# Fitting a minibinder to SRP19

The site considered here on the signal recognition particle 19 kDa protein (SRP19) posed a mixed chemical problem. Its lysines and arginines are charged and costly to withdraw from water, while its tryptophans and tyrosines present broad, largely nonpolar rings. An 89-residue minibinder had to accommodate both.

Target sequence: MRATIWPVYIDAKKTKHEGRKVSLEHAITAPKLREISRAAKKLGLNPDVEKDKSYSKSWWENSGRVTVDKTMPKREILMKVSNIIRGYREK

Starting binder: PSKAELKAVGEAIVKAVMQEVDNNPGTSDEEIRKAAEAKMEEYAAQGAFRGMSEAQVDEFMGYLGFELEFPKETFEEALAFFKKLVANQ

This is the structural model for those sequences.
Amino acid sequence: MRATIWPVYIDAKKTKHEGRKVSLEHAITAPKLREISRAAKKLGLNPDVEKDKSYSKSWWENSGRVTVDKTMPKREILMKVSNIIRGYREK
Amino acid sequence: PSKAELKAVGEAIVKAVMQEVDNNPGTSDEEIRKAAEAKMEEYAAQGAFRGMSEAQVDEFMGYLGFELEFPKETFEEALAFFKKLVANQ
């Protein structure tokens, strides 16, 4: 079974009304598809990036999505992915 | 250059830049832009961009900005750089 991760789900610059699914404490600013994909790969979730499909509310964003194996609850995936990306940005 | 040739160059630049990003997962937008610009210079030195129209420039840079996930400010900087590079051909 697969789950879809849209960048807005973990984006600290978005409100929950705009689509954020995690608290600001667990979010990151402007997550990239490449970061989500790499974090999901580290978690063994076999990610696929789809840039031709967009979940965007602004004309400057050509958002895509990352589909992953749903080996755990989706919120847990989102929080682990966000945490790993935070570590990438800290070096 | 033909449409197919420009597409191949754009794909090669994205591939090379993303290989560097894969080696350094914390790479910033600025670092990615500079890596892309270095590749543009390499291909320009080979004559890859001679005779580009404005439409071709926009299409090529749109592809790079989309694939490299540039935010607006980073895209505008890269576009300005590339326009200067093409003008000096």
């Amino acid at each position: 079974m697969r789950a879809t991760i849209w960048p807005v789900y973990i984006d600290a610059k978005k409100t929950k009304h705009e689509g954020r699914k995690v608290s600001l404490e667990h979010a990151i600013t402007a997550p990239k598809l490449r970061e989500i994909s790499r974090a999901a790969k580290k978690l063994g979730l076999n990610p696929d990036v789809e840039k031709d499909k967009s979940y965007s509310k602004s004309w400057w964003e050509n958002s895509g999505r990352v589909t992953v194996d749903k080996t755990m609850p989706k919120r847990e995936i989102l929080m682990k992915v966000s945490n790993i990306i935070r570590g990438y940005r800290e070096k | 250059p033909s449409k197919a040739e420009l597409k191949a160059v754009g794909e090669a630049i994205v591939k090379a830049v993303m290989q560097e990003v894969d080696n350094n997962p914390g790479t910033s937008d600025e670092e990615i832009r500079k890596a892309a610009e270095a590749k543009m210079e390499e291909y320009a030195a080979q004559g890859a961009f001679r005779g580009m129209s404005e439409a071709q420039v926009d299409e090529f840079m749109g592809y790079l900005g989309f694939e490299l996930e540039f935010p607006k400010e980073t895209f505008e900087e890269a576009l300005a750089f590339f326009k200067k590079l093409v003008a000096n051909q």

All structures and binding outcomes were computed from modelled interfaces, not measured. Each trial altered the template, meaning the best design so far, and was compared with it. Changed residues always belong to the binder.

## Trial 1: D22Y/E67D/P71L

D22 and E67 formed salt bridges and backbone hydrogen bonds with target R38 and K51, respectively, while P71 grazed target K32. The combination was predicted to be strongly affinity-reducing. No reliable pose emerged. Losing the charge at 22 may have contributed, but the changes were not separated.

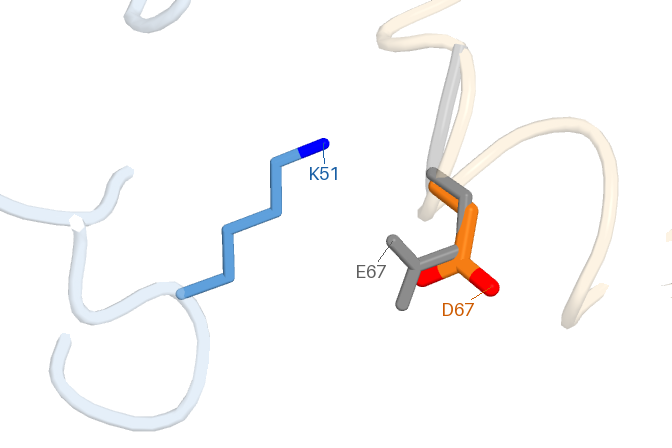
E67D overlaid on the template's pose near target K51, with the old side chain gray, the new one orange and target residues blue. The close-ups each come from a single predicted structure, whose polar contacts are dashed; the text goes by what most predictions agree on, which may be fewer bonds.

## Trial 2: V21I

V21, in helix 1, lightly touched target R34. The variant was predicted to associate more readily and became the template. I21 still only brushed R34, although binder F66 gained a backbone hydrogen bond to target K51. The extra carbon may have subtly adjusted the packing.

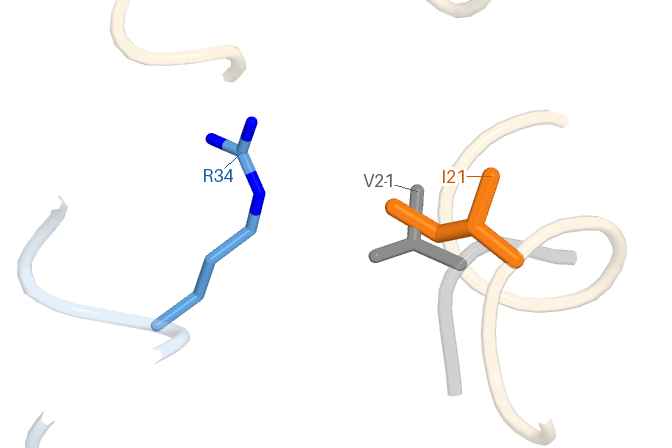
V21I beside target R34.

## Trial 3: G26D/F66V/F70I

Loop residue G26 skimmed target E35, Y88 and R89. F66, in helix 3, lay against target K51, D52, K53 and W59, and F70 made a backbone hydrogen bond to W59. Modelling suggested a large loss of affinity.

D26 paired with target R38, which binder D22 relinquished. V66 packed only against target Y55 and W59, and position 70 lost its hydrogen bond. Competition for the arginine and removal of the rings were both plausible causes.

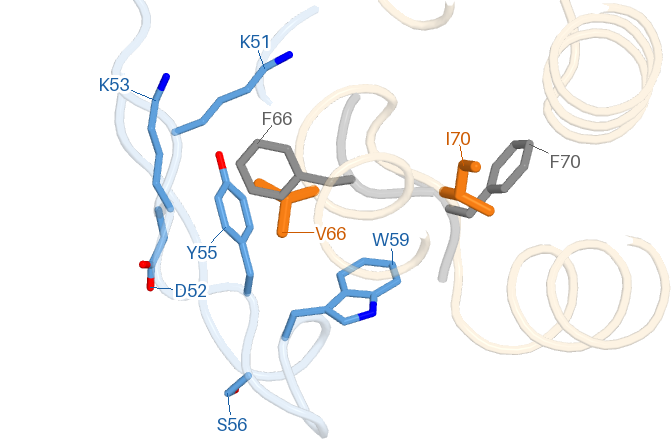
F66V/F70I with target K51, D52, K53, Y55, S56 and W59.

## Trial 4: G65D

G65, in helix 3, made a backbone hydrogen bond to target W59. In the model, G65D looked like a large step backward. The binder could not be placed confidently, perhaps because such a close approach left no room for aspartate.

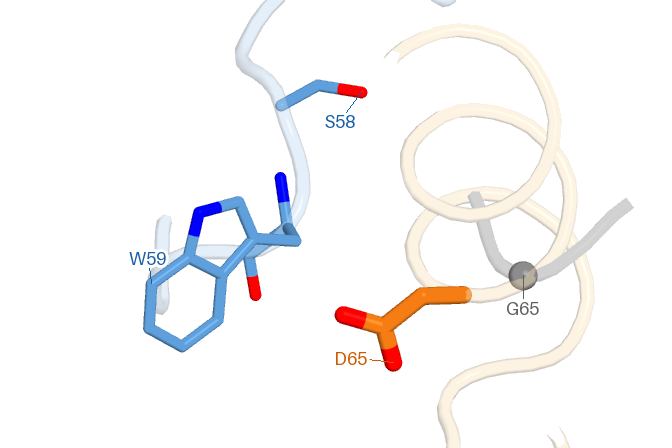
G65D beside target S58 and W59.

## Trial 5: D22K/G65A/K72E

D22 paired with target R38, G65 hydrogen-bonded to target W59, and K72 rested on target W60. Together, the changes were predicted to disfavor binding strongly. The pose shifted, and none of the new residues held a steady contact. Repulsion between K22 and target R38 was one possible cause.

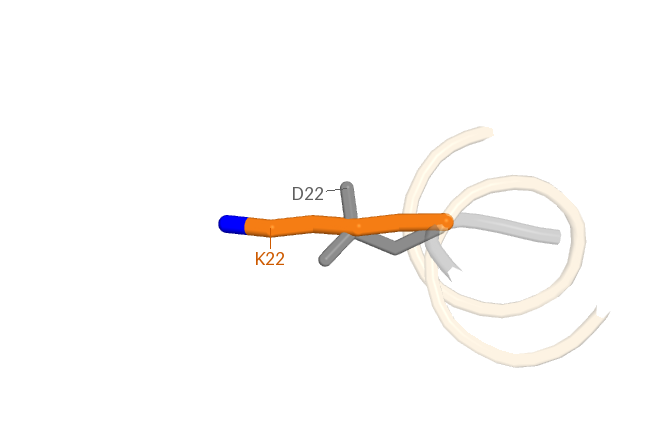
D22K with the old binder overlaid on the new pose and no target residue near enough to draw.

## Trial 6: T27M/F66Y/F75Y

Loop residue T27 brushed target R34, F66 covered target K51, D52, K53 and W59, and F75, in helix 4, met target W59 and W60. The changes were expected to strengthen binding greatly, and all three entered the template.

Y66 exchanged target D52 for S56, Y75 kept both tryptophans, and M27 remained peripheral. Binder I21 now packed against target R34, while binder E67 lost its backbone hydrogen bond to target K51. Tyrosine may have suited this partly polar surface by adding a hydroxyl while preserving the ring, but no single change could be credited.

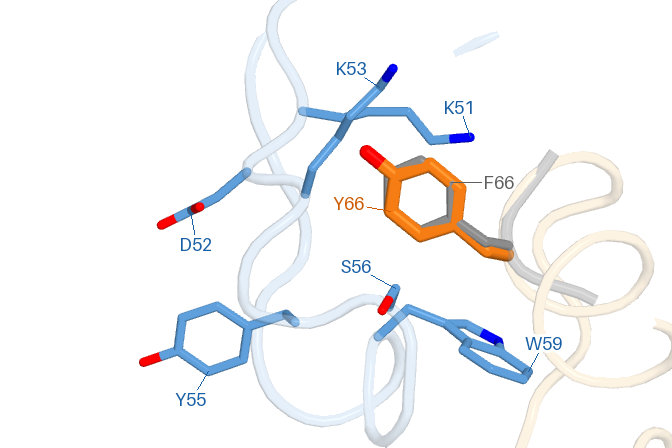
F66Y among target K51, D52, K53, Y55, S56 and W59.

## Trial 7: I21D/P25Q/F70I

I21 leaned on target R34, loop residue P25 lay against target R38 and Y88, and the F70 backbone bonded to target W59. This set was computed to be sharply affinity-reducing.

D21 formed salt bridges with target R34 and R38, Q25 met target Y88 and K91, and I70 kept the backbone bond. However, binder D22 lost its backbone bond to R38, and binder Y66 left target K53. The new charge pairs apparently could not offset the disturbed fit.

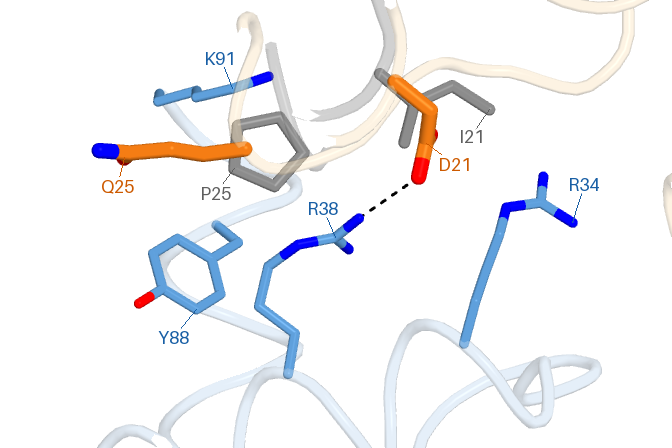
I21D/P25Q with target R34, R38, Y88 and K91.

## Trial 8: G62L

G62, in helix 3, made glancing contact with target S56 and W59. The variant was predicted to associate less readily than the template. L62 packed against target Y55, K57 and W59, and binder Y66 also reached Y55. These added contacts did not explain the decline, though crowding was possible.

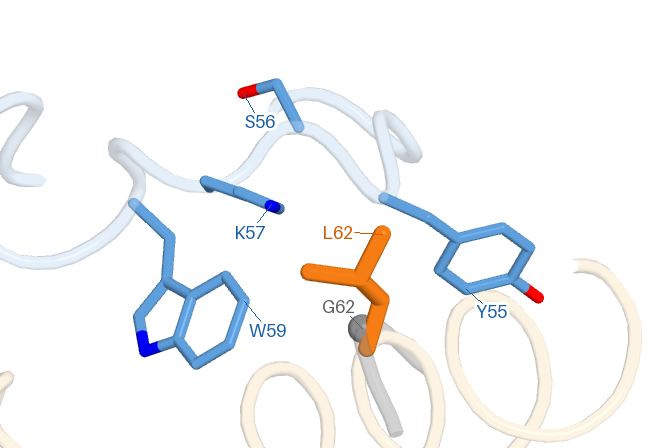
G62L near target Y55, S56, K57 and W59.

## Trial 9: D22Q

D22, in helix 1, held target R38 through a salt bridge and a backbone hydrogen bond. Modelling suggested that the binder lost much of its affinity. No dependable pose remained. Glutamine is polar but neutral and longer, so the position probably needed aspartate's charge, its shorter reach, or both.

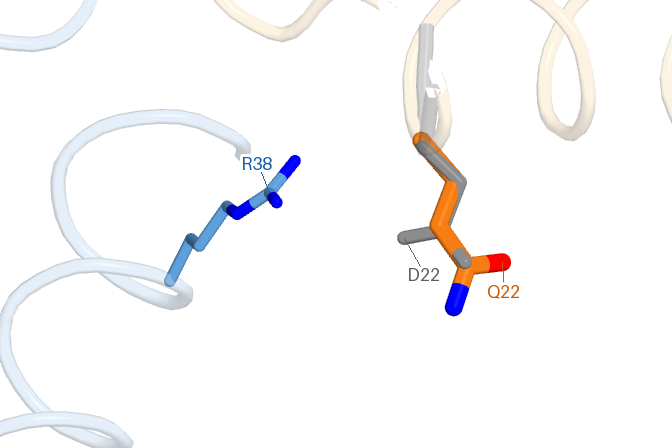
D22Q beside target R38.

## Trial 10: I21Q/N24Q/K72W

I21 and K72 packed against target R34 and W60, respectively, while N24 had no lasting target contact. The modelled mutant looked like a major setback. Its placement was uncertain, so neither polarity at 21 nor bulk at 72 could be singled out.

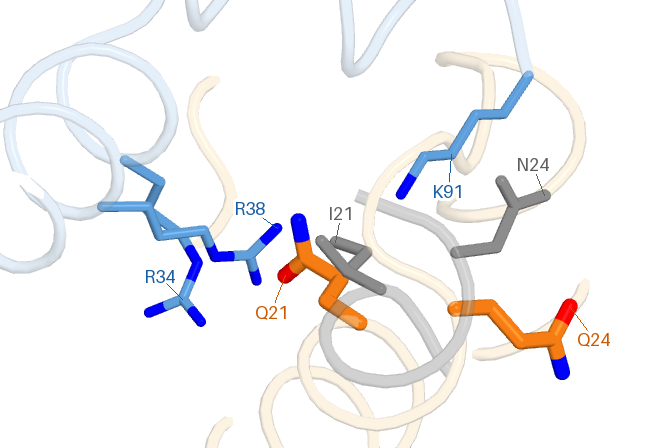
I21Q/N24Q with target R34, R38 and K91.

## Trial 11: E69D/K72I/Y75L

Loop residue E69 hydrogen-bonded to the backbone of target L33 and R34, formed a salt bridge with R34, and also held target K32. K72 touched target W60, and Y75 both tryptophans. Jointly, the changes appeared to disfavor binding heavily in the model. No convincing complex formed. Aspartate may have been too short for glutamate's network, although altered tryptophan packing could also have mattered.

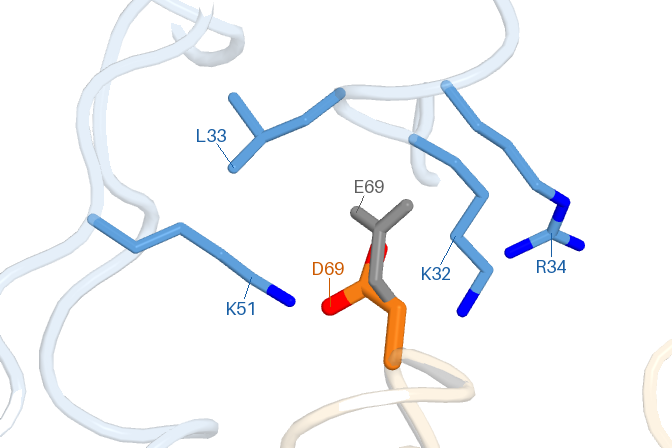
E69D overlaid on the template's pose near target K32, L33, R34 and K51.

## Trial 12: P25E/E69W/K72W

P25 met target R38 and Y88, E69 engaged target K32 through R34, and K72 lay on target W60. Binding was expected to weaken greatly. The pose was unresolved. Tryptophan could not reproduce the carboxylate's bonds at 69, a likely liability, though confounded by the other changes.

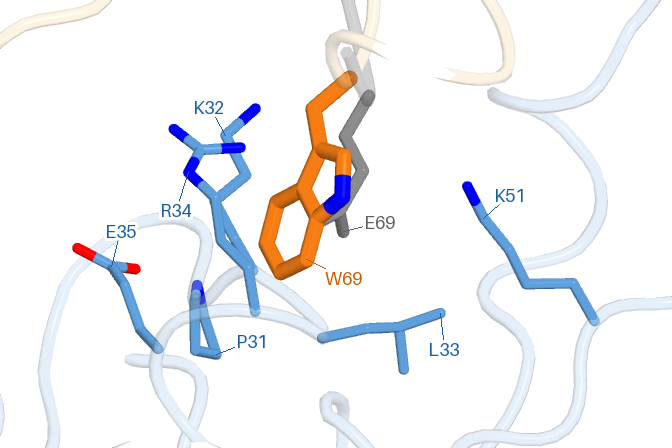
E69W overlaid on the template's pose near target P31 through E35 and K51.

## Trial 13: P71W

Loop residue P71 only grazed target K32 and W60. The change was predicted to be severely affinity-reducing. It yielded no trustworthy pose. Proline restricts the backbone and may have shaped the loop carrying binder E69 and F70, an inference also consistent with the earlier variant containing P71L.

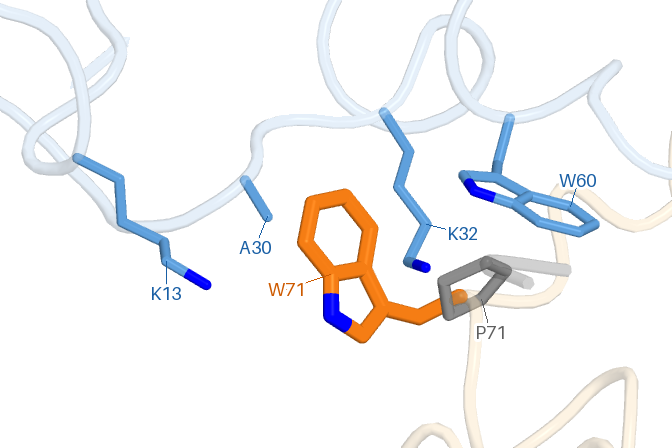
P71W with target K13, A30, K32 and W60.

## Trial 14: I32Q

Binder I32, in helix 2, scarcely reached target R34. The variant was predicted to associate far less readily. Q32 gained hydrogen bonds to target K32 and R34, so the contacts did not account for the result. Isoleucine may have supported the binder's own hydrophobic packing.

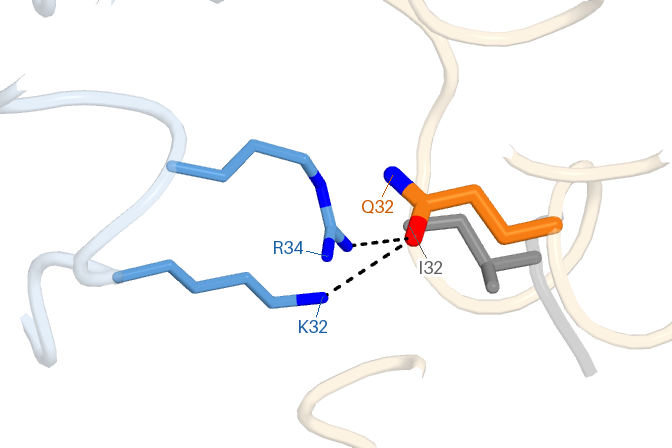
I32Q beside target K32 and R34.

## Trial 15: Y66D

Y66 spanned target K51, K53, S56 and W59. Modelling suggested a steep loss of affinity. D66 retained the backbone hydrogen bond to K51 but packed only against W59. Despite the nearby lysines, a broad ring seemed more useful here than a negative charge.

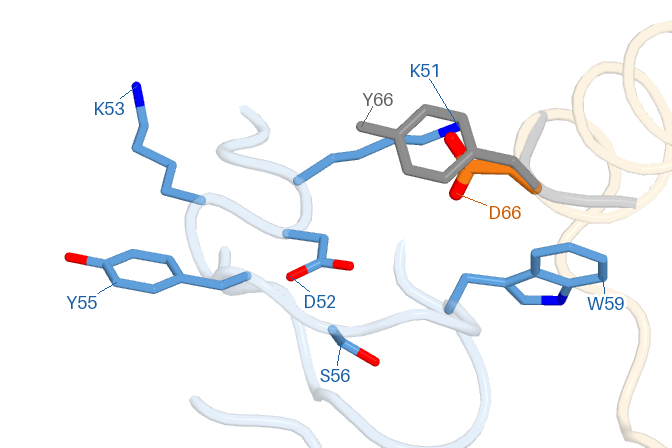
Y66D among target K51, D52, K53, Y55, S56 and W59.

## Trial 16: P25G/G26L/K72E

P25 rested on target R38 and Y88, G26 skirted target Y88 and R89, and K72 met target W60. By prediction, the mutant looked like a long step backward. No pose was assigned with confidence. Replacing proline and glycine may have reshaped the loop, but the charge reversal at 72 was another candidate.

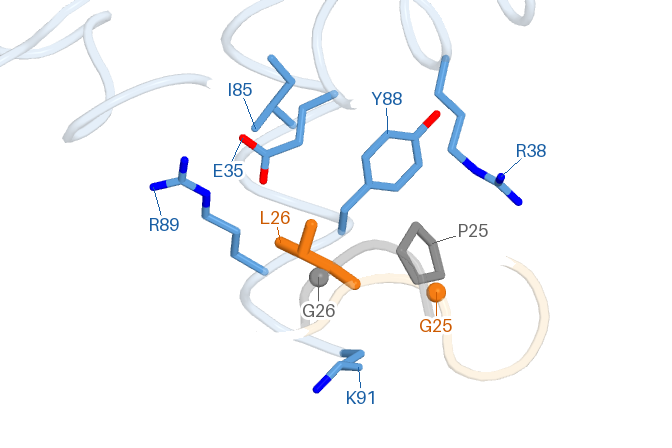
P25G/G26L overlaid on the template's pose near target E35, R38, Y88 and R89.

## Trial 17: I32F/L68E/Y75F

I32 brushed target R34, L68 made a backbone hydrogen bond to it, and Y75 covered target W59 and W60. Taken together, the changes were computed to disfavor binding strongly. The binding geometry was uncertain. Phenylalanine at 75 had been compatible with earlier templates, so disturbed packing at 32 or 68 seemed the likelier cause.

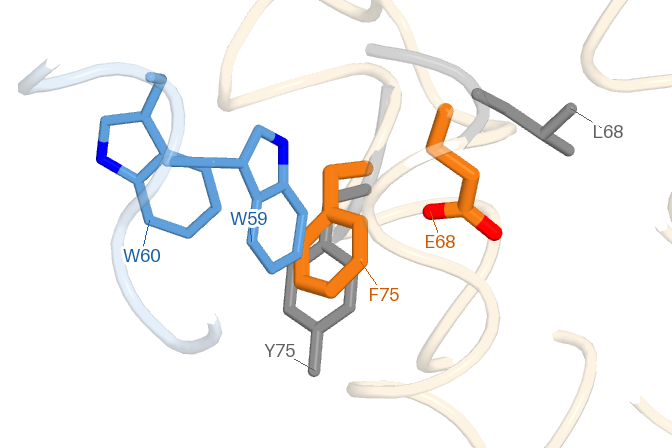
L68E/Y75F overlaid on the template's pose near target W59 and W60.

## The resulting design: V21I/T27M/F66Y/F75Y

The best design overall came from trial 6 and retained V21I from trial 2. It ranked far above the start, and its interface was predicted with confidence.

Final binder: PSKAELKAVGEAIVKAVMQEIDNNPGMSDEEIRKAAEAKMEEYAAQGAFRGMSEAQVDEFMGYLGYELEFPKETYEEALAFFKKLVANQ

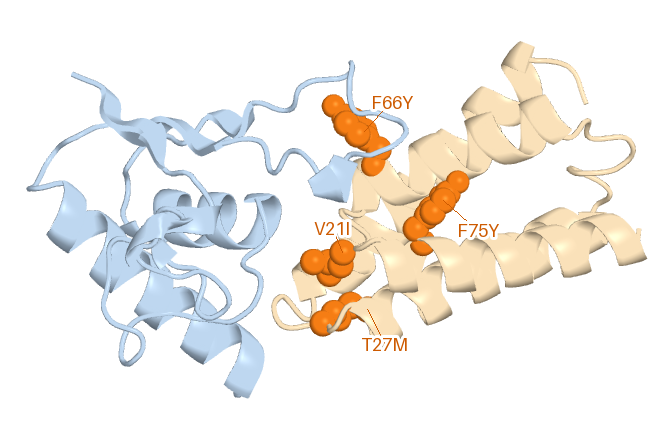
The whole final complex, with the target pale blue, the binder pale orange and side chains differing from the start as orange spheres.

## What this target wants from a binder

The predictions favored precisely placed acids: binder D22 against target R38, and binder E69 against target R34 and the adjoining backbone. Binder D29, never varied, paired with target K32. Nonpolar side chains accompanied them, with binder I21 on target R34 and binder P25 on target R38 and Y88.

They also favored aromatic rings at binder positions 66 and 75, both tyrosine in the best design. The first spanned target K51, K53, S56 and W59. The second covered target W59 and W60, with binder K72 also lying on W60. Backbone hydrogen bonds from binder G65, Y66, L68, E69 and F70 completed the interface.

The predictions argued against neutralizing binder D22, enlarging its glycines at 62 and 65, removing the ring at 66, or treating I32 and P71 as expendable because they hardly touched the target. Extra contacts alone were a poor guide, since several variants gained them and still lost predicted affinity.